How does a small helical protein grip a surface where greasy and aromatic side chains lie beside charged loops and exposed backbone? It must cover the nonpolar parts while finding partners for the polar groups it takes away from water. Here a 72-residue minibinder faces that problem on a DDE superfamily endonuclease from Bacteroidota. All structures and binding outcomes are computer predictions, not measurements.

Target sequence: MYFQDEARFGMMTHTGKHLTACGIKPIVKYQHIFKTTYLYGSYSPINGNSFVWEINGVDTTVFEAYLENFSKYKPQEFKIVIIDNAGFHSTKNINVPENIYLLRIPPYTPELNPCEQVWQYIKNRFKNQRFKSMQELKQWLHQIVKDMGKQTIKSITGNHHYVNAFITTFNS

Starting binder, the first running best: GLTERIFARLFRNFVDAPDTPETRRRGREQGEAFERVNLVEGTPDSRRLQREIAAEYADTDDPEMRRVLAQA

Backbone model:
Amino acid sequence: MYFQDEARFGMMTHTGKHLTACGIKPIVKYQHIFKTTYLYGSYSPINGNSFVWEINGVDTTVFEAYLENFSKYKPQEFKIVIIDNAGFHSTKNINVPENIYLLRIPPYTPELNPCEQVWQYIKNRFKNQRFKSMQELKQWLHQIVKDMGKQTIKSITGNHHYVNAFITTFNS
Amino acid sequence: GLTERIFARLFRNFVDAPDTPETRRRGREQGEAFERVNLVEGTPDSRRLQREIAAEYADTDDPEMRRVLAQA
């Protein structure tokens, strides 16, 4: 059983352009380009298993590619994957692998998805970083995902309402 | 709340579940049943759906599920 969500990560880049006023002094104008990427993460708060991709895109096609590759992670596991029912997730024509069932929860209820706690953990550390490029940003994301082991995932997600009810029921 | 307890009870067997025709069938059936409940507690439709699901599981051999549903 996994909770799945996406998070956006971005940085401002600088593209220097020079605009010269006629005859007096140069005016330098920087063009700021905001560049982004996304994490697609599935997290089990019960056992700490995870499957995380870094991809620059948020649409049904990218999500189907994520699910196809997630189906190959522990290929002998039948996966219940809990998602919100918002945006591109609400499309009924999503190709879902046979070993995955998408369980949709109401949209705009982030308190129901423990992935928010994972994103807060990453974003609280992300805000302290200064990146020179998207390559550095992506490398940093790949490293923090790699460093989040099973026990870290369980610790981050263990205080959520649904997770607490599940842990109490599972352990009794 | 009641919805969280119903959720936890329905899906406790899908932690590290093997991919078999039976687990696929059960996971889909229980997933569809849960989606019919509507996760928003306290609505008239949610309470009616919870009672309909409770009736569907009334013949279950799981006494813990019966206790959870009876607390609704």
């Amino acid at each position: 059983m996994y909770f799945q969500d996406e998070a956006r990560f971005g940085m401002m880049t600088h593209t220097g352009k020079h605009l010269t006023a006629c005859g007096i002094k140069p005016i330098v104008k920087y063009q700021h380009i905001f560049k982004t990427t996304y994490l697609y993460g599935s997290y089990s708060p019960i056992n700490g298993n995870s499957f995380v991709w870094e991809i620059n895109g948020v649409d049904t096609t990218v999500f189907e590619a994520y699910l196809e590759n997630f189906s190959k992670y522990k290929p002998q596991e039948f996966k219940i994957v809990i998602i919100d029912n918002a945006g591109f997730h609400s499309t009924k024509n999503i190709n879902v692998p046979e070993n995955i069932y998408l369980l949709r929860i109401p949209p705009y209820t982030p308190e129901l998805n423990p992935c928010e706690q994972v994103w807060q953990y990453i974003k609280n550390r992300f805000k302290n970083q200064r990146f020179k490029s998207m390559q550095e940003l992506k490398q940093w994301l790949h490293q923090i995902v790699k460093d989040m082991g099973k026990q870290t995932i369980k610790s981050i997600t263990g205080n959520h309402h649904y997770v607490n009810a599940f842990i109490t029921t599972f352990n009794s | 709340g009641l919805t969280e307890r119903i959720f936890a009870r329905l899906f406790r067997n899908f932690v590290d579940a093997p991919d078999t025709p039976e687990t696929r069938r059960r996971g889909r059936e229980q997933g569809e049943a849960f989606e019919r409940v509507n996760l928003v507690e306290g609505t008239p439709d949610s309470r009616r759906l919870q009672r309909e699901i409770a009736a569907e599981y009334a013949d279950t051999d799981d006494p813990e599920m019966r206790r959870v549903l009876a607390q609704a």

## Asp19Ile and Arg24Lys

Q: The binder's loop residue Asp19 shares a backbone hydrogen bond with target Gln76, while Arg24 in helix 2 lies against target Phe78 and forms a salt bridge with Glu98. How do Asp19Ile and Arg24Lys affect affinity?

A: Predicted affinity falls sharply, with no reliable bound structure. Lysine keeps the positive charge, but that is not enough here, and neither mutation can be singled out.

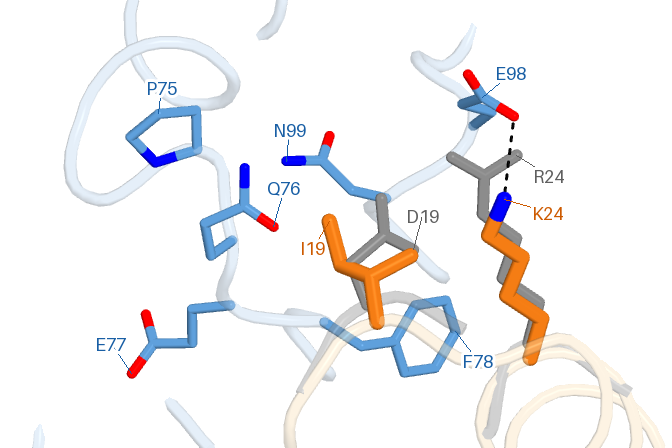
Asp19Ile and Arg24Lys, with old side chains gray, new ones orange, and target residues including Gln76, Phe78 and Glu98 blue. The close-ups each come from a single predicted structure, whose polar contacts are dashed; a bond that most other predictions lack is treated as absent in the text.

## Phe14Met and Asp19Lys

Q: In the binder's loop, Phe14 rests on target Phe78 and Ile80, and Asp19 on target Gln76, Glu77, Phe78 and Asn99. Does the mutant with Phe14Met and Asp19Lys hold on as well?

A: No, its predicted hold is far weaker and its position uncertain. Losing the aromatic ring, reversing the charge, or both could be responsible.

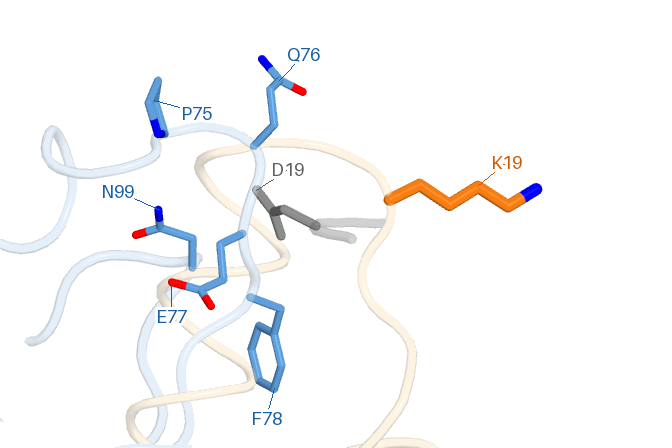
Asp19Lys, overlaid on the earlier pose, near target Gln76, Glu77 and Phe78.

## Phe7Asp and Asp16Glu

Q: Binder Phe7, in helix 1, nestles among target Met1, Phe3, Ile82 and Tyr162. The loop's Asp16 hydrogen-bonds to target Asn47 and pairs with Lys74. Do Phe7Asp and Asp16Glu weaken binding?

A: Yes, predicted binding drops greatly, and no convincing complex forms. Placing a charge in a nonpolar cluster is probably costly, though the longer acid at position 16 may contribute.

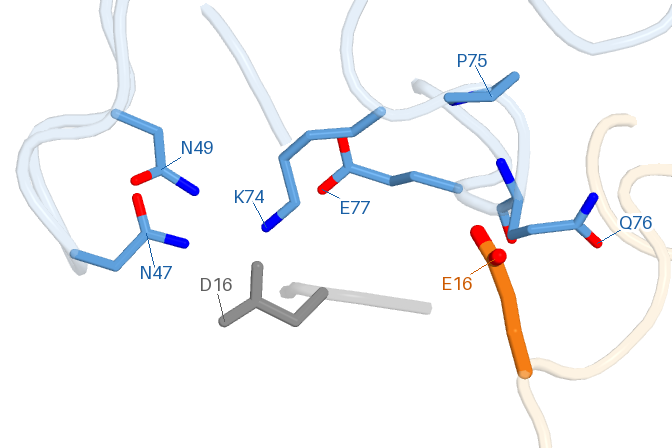
Asp16Glu, overlaid on the earlier pose, near target Asn47, Lys74 and Glu77.

## Thr3Val

Q: Binder Thr3, in helix 1, only grazes target Tyr162. Would Thr3Val make the complex more or less stable?

A: Much less stable, by prediction, with no dependable placement of the binder. The contacts do not explain so large an effect from swapping a hydroxyl for a methyl.

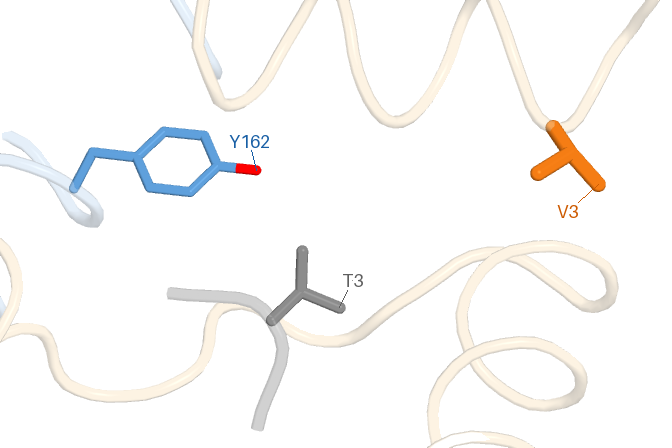
Thr3Val, overlaid on the earlier pose, beside target Tyr162.

## Leu39Arg

Q: Binder Leu39, in helix 2, has no lasting contact with the target. What does Leu39Arg do to affinity?

A: Predicted affinity increases, and this mutant becomes the running best. Arg39 makes no lasting contact either. Elsewhere, binder Val15 gains backbone hydrogen bonds to target Met1 and Asn47, binder Phe34 reaches target Tyr162, and binder Asp16 loses its bond to Asn47. The benefit seems indirect, perhaps because arginine suits a water-facing position.

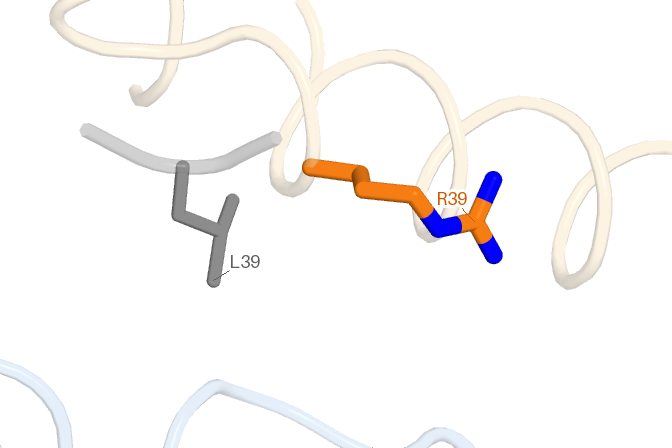
Leu39Arg, with the old binder overlaid on the new pose and no target residue close enough to draw.

## Phe34Leu

Q: Binder Phe34, in helix 2, now touches target Leu103 and Tyr162. Does the Phe34Leu mutant keep its grip?

A: No, it is predicted to hold on less well. Leu34 retains Leu103 but misses Tyr162, while binder Phe7 leaves target Phe166 and binder Val15 loses its new bonds. The smaller side chain may loosen packing in this setting.

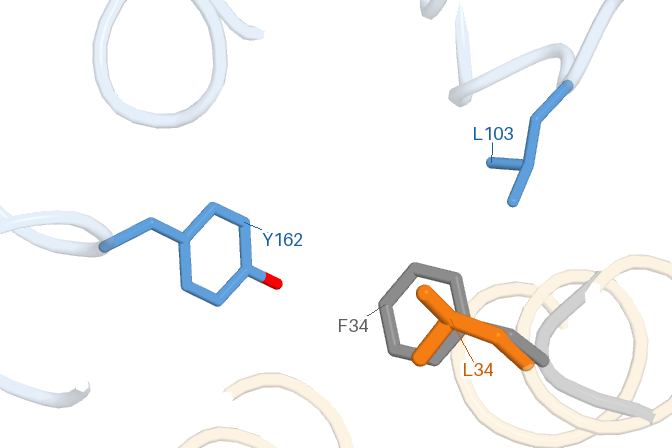
Phe34Leu beside target Leu103 and Tyr162.

## Ala8Phe and Phe14Ile

Q: Binder Ala8, in helix 1, sits against target Ala165, Phe166 and Thr169, and the loop's Phe14 covers target Phe78 and Ile80. Do Ala8Phe and Phe14Ile weaken binding?

A: Yes, severely in the prediction, which finds no trustworthy arrangement. A ring may crowd alanine's small space, and isoleucine may replace a flat ring poorly.

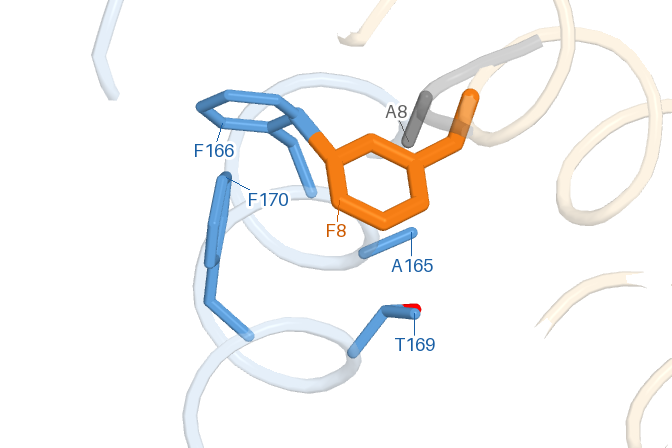
Ala8Phe near target Ala165, Phe166 and Thr169.

## Asp19Met and Glu35Ile

Q: Binder Asp19 lies along the target's Gln76 loop. Glu35, in helix 2, touches target Leu103 and hydrogen-bonds to Tyr101 and the backbone of Arg104. Would Asp19Met and Glu35Ile leave the complex more or less stable?

A: The modelled complex is far less stable and poorly defined. Isoleucine cannot make glutamate's side-chain hydrogen bonds, although the loop mutation may also matter.

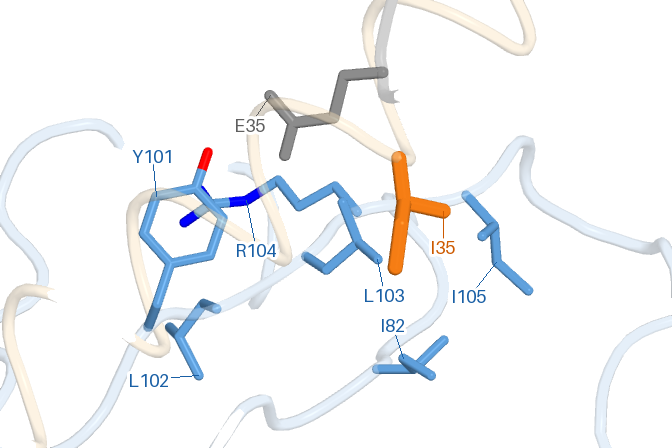
Glu35Ile, overlaid on the earlier pose, near target Tyr101, Leu103 and Arg104.

## Ala17Leu

Q: Ala17, in the binder's loop, bonds backbone to backbone with target Phe78. How does Ala17Leu change affinity?

A: Computed affinity decreases greatly. That bond survives, but binder Val15 loses its hydrogen bonds and binder Asp16 loses its salt bridge to target Lys74. The added bulk probably shifts the neighboring stretch of loop.

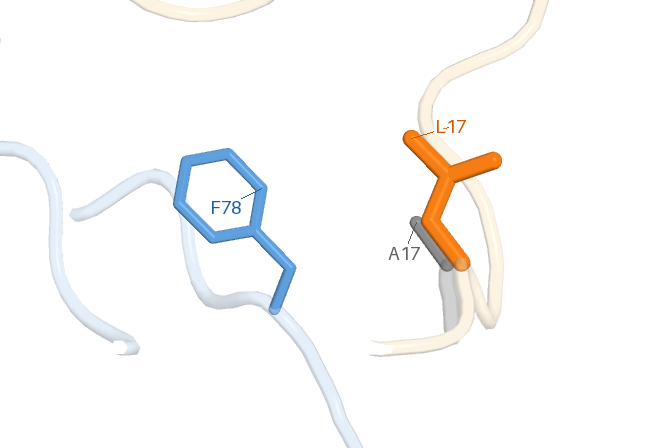
Ala17Leu beside target Phe78.

## Arg24Asn

Q: Binder Arg24 reaches from helix 2 to target Phe78 and Glu98. Does the Arg24Asn mutant hold on as well as before?

A: No, its expected hold is far weaker, with no settled binding mode. Short, neutral asparagine cannot form the salt bridge and probably covers less of Phe78.

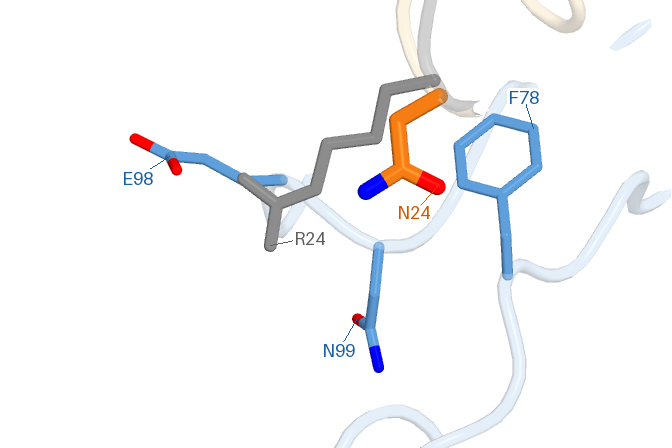
Arg24Asn, overlaid on the earlier pose, near target Phe78, Glu98 and Asn99.

## Pro18Ala and Arg28Ile

Q: The binder's loop residue Pro18 brushes target Gln76 and Phe78. Arg28, in helix 2, leans on target Tyr101 and hydrogen-bonds to the Glu98 backbone. Do Pro18Ala and Arg28Ile weaken binding?

A: Yes, modelled binding is much weaker, and the binder cannot be placed reliably. Isoleucine lacks arginine's hydrogen-bonding tip, and removing proline may slacken the loop.

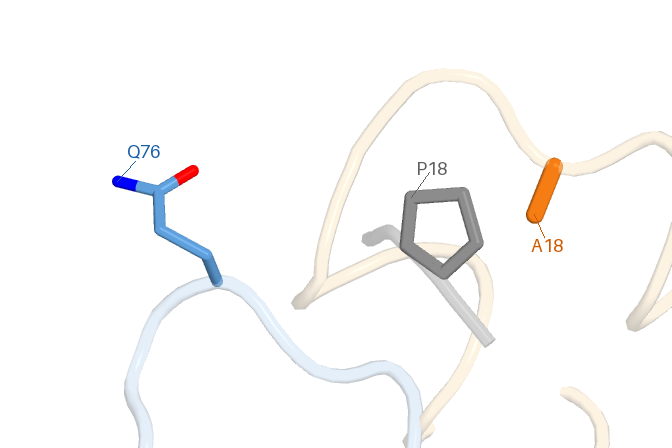
Pro18Ala, overlaid on the earlier pose, beside target Gln76.

## Glu4Ser and Phe34Ile

Q: Binder Glu4, in helix 1, meets target His161 and Tyr162, and binder Phe34 spans target Leu103 and Tyr162. With Glu4Ser and Phe34Ile, would the complex be more or less stable?

A: It is predicted to be less stable. Ser4 only skims the target, and Ile34 keeps just Leu103. Thinner packing around Tyr162 is a possible cause, to which either mutation could contribute.

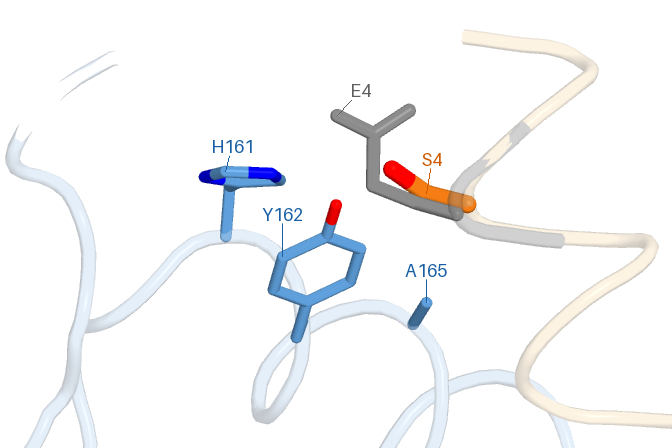
Glu4Ser near target His161, Tyr162 and Ala165.

## Glu4Lys

Q: With binder Glu4 resting against target His161 and Tyr162, what effect does Glu4Lys have on affinity?

A: None is discernible in the prediction, so the running best stays. Lys4 makes only glancing contact with Tyr162, and binder Phe34 loses that ring. Binder Val15 loses its hydrogen bonds, while binder Asp16 and Arg24 gain bonds to target Asn47 and Glu98. Neither the negative charge nor the lost contacts appear essential.

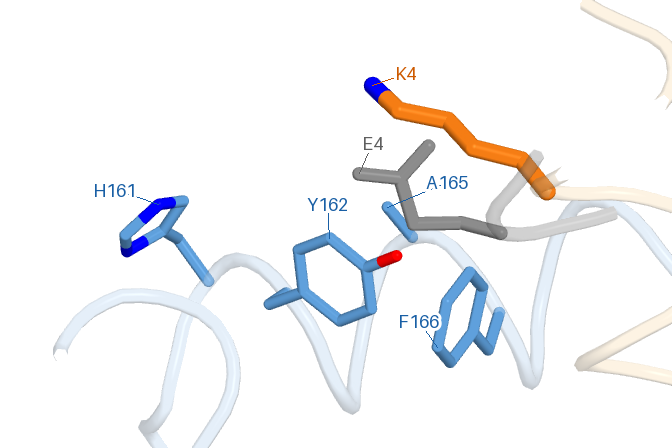
Glu4Lys near target His161 and Tyr162.

## Thr3Val and Asn38Leu

Q: Binder Thr3 now has no persistent target contact, and Asn38, in helix 2, touches target Pro106. Does the mutant with Thr3Val and Asn38Leu hold on as well?

A: Yes, it is predicted to hold on even better and becomes the running best. Leu38 covers target Ile105 as well as Pro106, Val3 grazes target Tyr162, and binder Val15 gains target Phe166. Added nonpolar contact plausibly helps. Thr3Val alone fares badly in the starting binder, but that design lacks Arg39, so the credit cannot be divided.

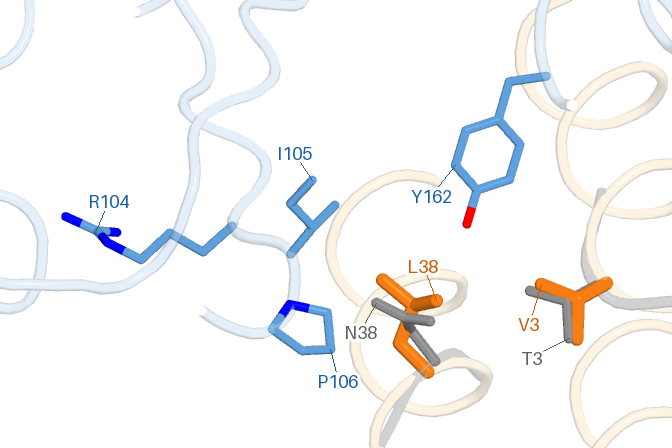
Asn38Leu and Thr3Val with target Ile105, Pro106 and Tyr162.

## Gly27Phe and Glu35Tyr

Q: In binder helix 2, Gly27 lightly contacts target Phe78, Ile80 and Tyr101, while Glu35 hydrogen-bonds to target Tyr101 and Arg104. Do Gly27Phe and Glu35Tyr weaken binding?

A: Yes, the predicted loss is large, with no credible docked structure. The rings may push the helix away, and glutamate's hydrogen bonds are probably lost.

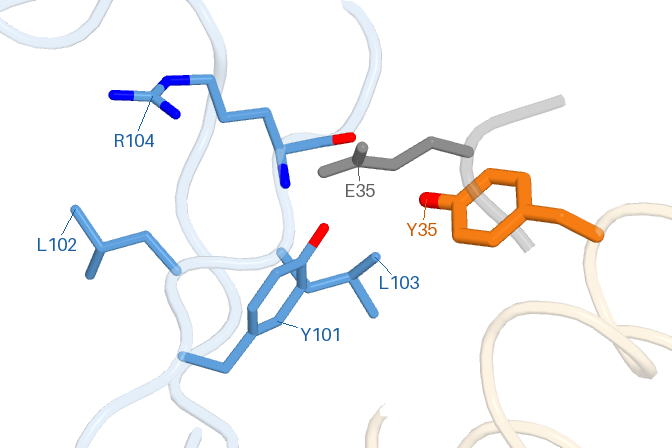
Glu35Tyr, overlaid on the earlier pose, near target Tyr101, Leu103 and Arg104.

## Ala17His and Asp19Lys

Q: The binder's loop residues Ala17 and Asp19 make backbone hydrogen bonds with target Phe78 and Gln76, respectively. Would Ala17His and Asp19Lys give a more or less stable complex?

A: The computed complex is far less stable and its geometry uncertain. Both side chains grow, which may distort the loop that presents those backbone groups.

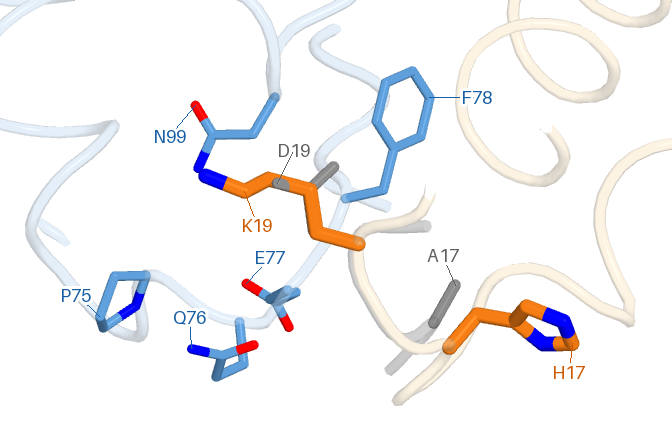
Asp19Lys and Ala17His near target Gln76, Glu77 and Phe78.

## Phe11Met and Phe34Leu

Q: Binder Phe11, in helix 1, presses on target Ile80 and Leu103, and Phe34, in helix 2, on target Leu103 and Tyr162. How do Phe11Met and Phe34Leu affect affinity?

A: Predicted affinity increases, and both are kept. Met11 takes different partners, target Met1, Ile46, Val163 and Phe166, while Leu34 retains Leu103. Binder Val3 settles onto target Tyr162, and binder Leu10 onto target Met1. Since Phe34Leu alone is unfavorable in an earlier design, flexible methionine may allow a repacking that suits leucine, though Val3 and Leu38 could also matter.

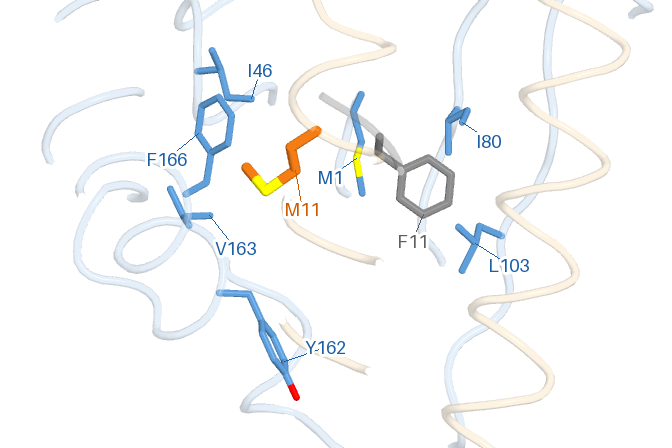
Phe11Met among target Met1, Ile46, Ile80, Leu103, Val163 and Phe166.

## What the target asks of a binder

This last mutant is the overall best. It carries Thr3Val, Phe11Met, Phe34Leu, Asn38Leu and Leu39Arg, and is predicted to bind far better than the start, through a confidently modelled interface.

Final sequence: GLVERIFARLMRNFVDAPDTPETRRRGREQGEALERVLRVEGTPDSRRLQREIAAEYADTDDPEMRRVLAQA

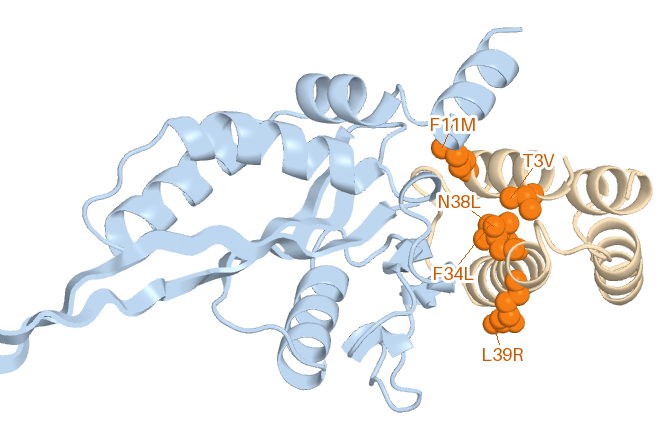
The final complex, with the target pale blue, the binder pale orange, and side chains that differ from the start as orange spheres.

The predictions favor nonpolar binder side chains at positions 7, 11, 14, 34 and 38, covering the target's Met1, Phe78, Ile80, Leu103, Ile105, Tyr162 and Phe166. Fit seems to count more than size, since methionine and leucine together outperform two phenylalanines at positions 11 and 34.

Around that core, they favor keeping the binder's polar anchors: Arg24 for target Glu98, Arg28 and Glu35 for target Tyr101 and nearby backbone, and Asp16 for target Lys74. Of these, only Arg24 is tested alone. The binder's loop fares best with small Ala17 and with Asp19, both pairing with target backbone. Binder position 4 accepts either charge, and position 39 prefers arginine to leucine.

The predictions argue against bulk at binder position 17 and a short, neutral residue at 24. Less certainly, because the mutations come in pairs, they disfavor rings at 8 and 27, a charge at 7, and replacing Phe14, Asp19 or Glu35.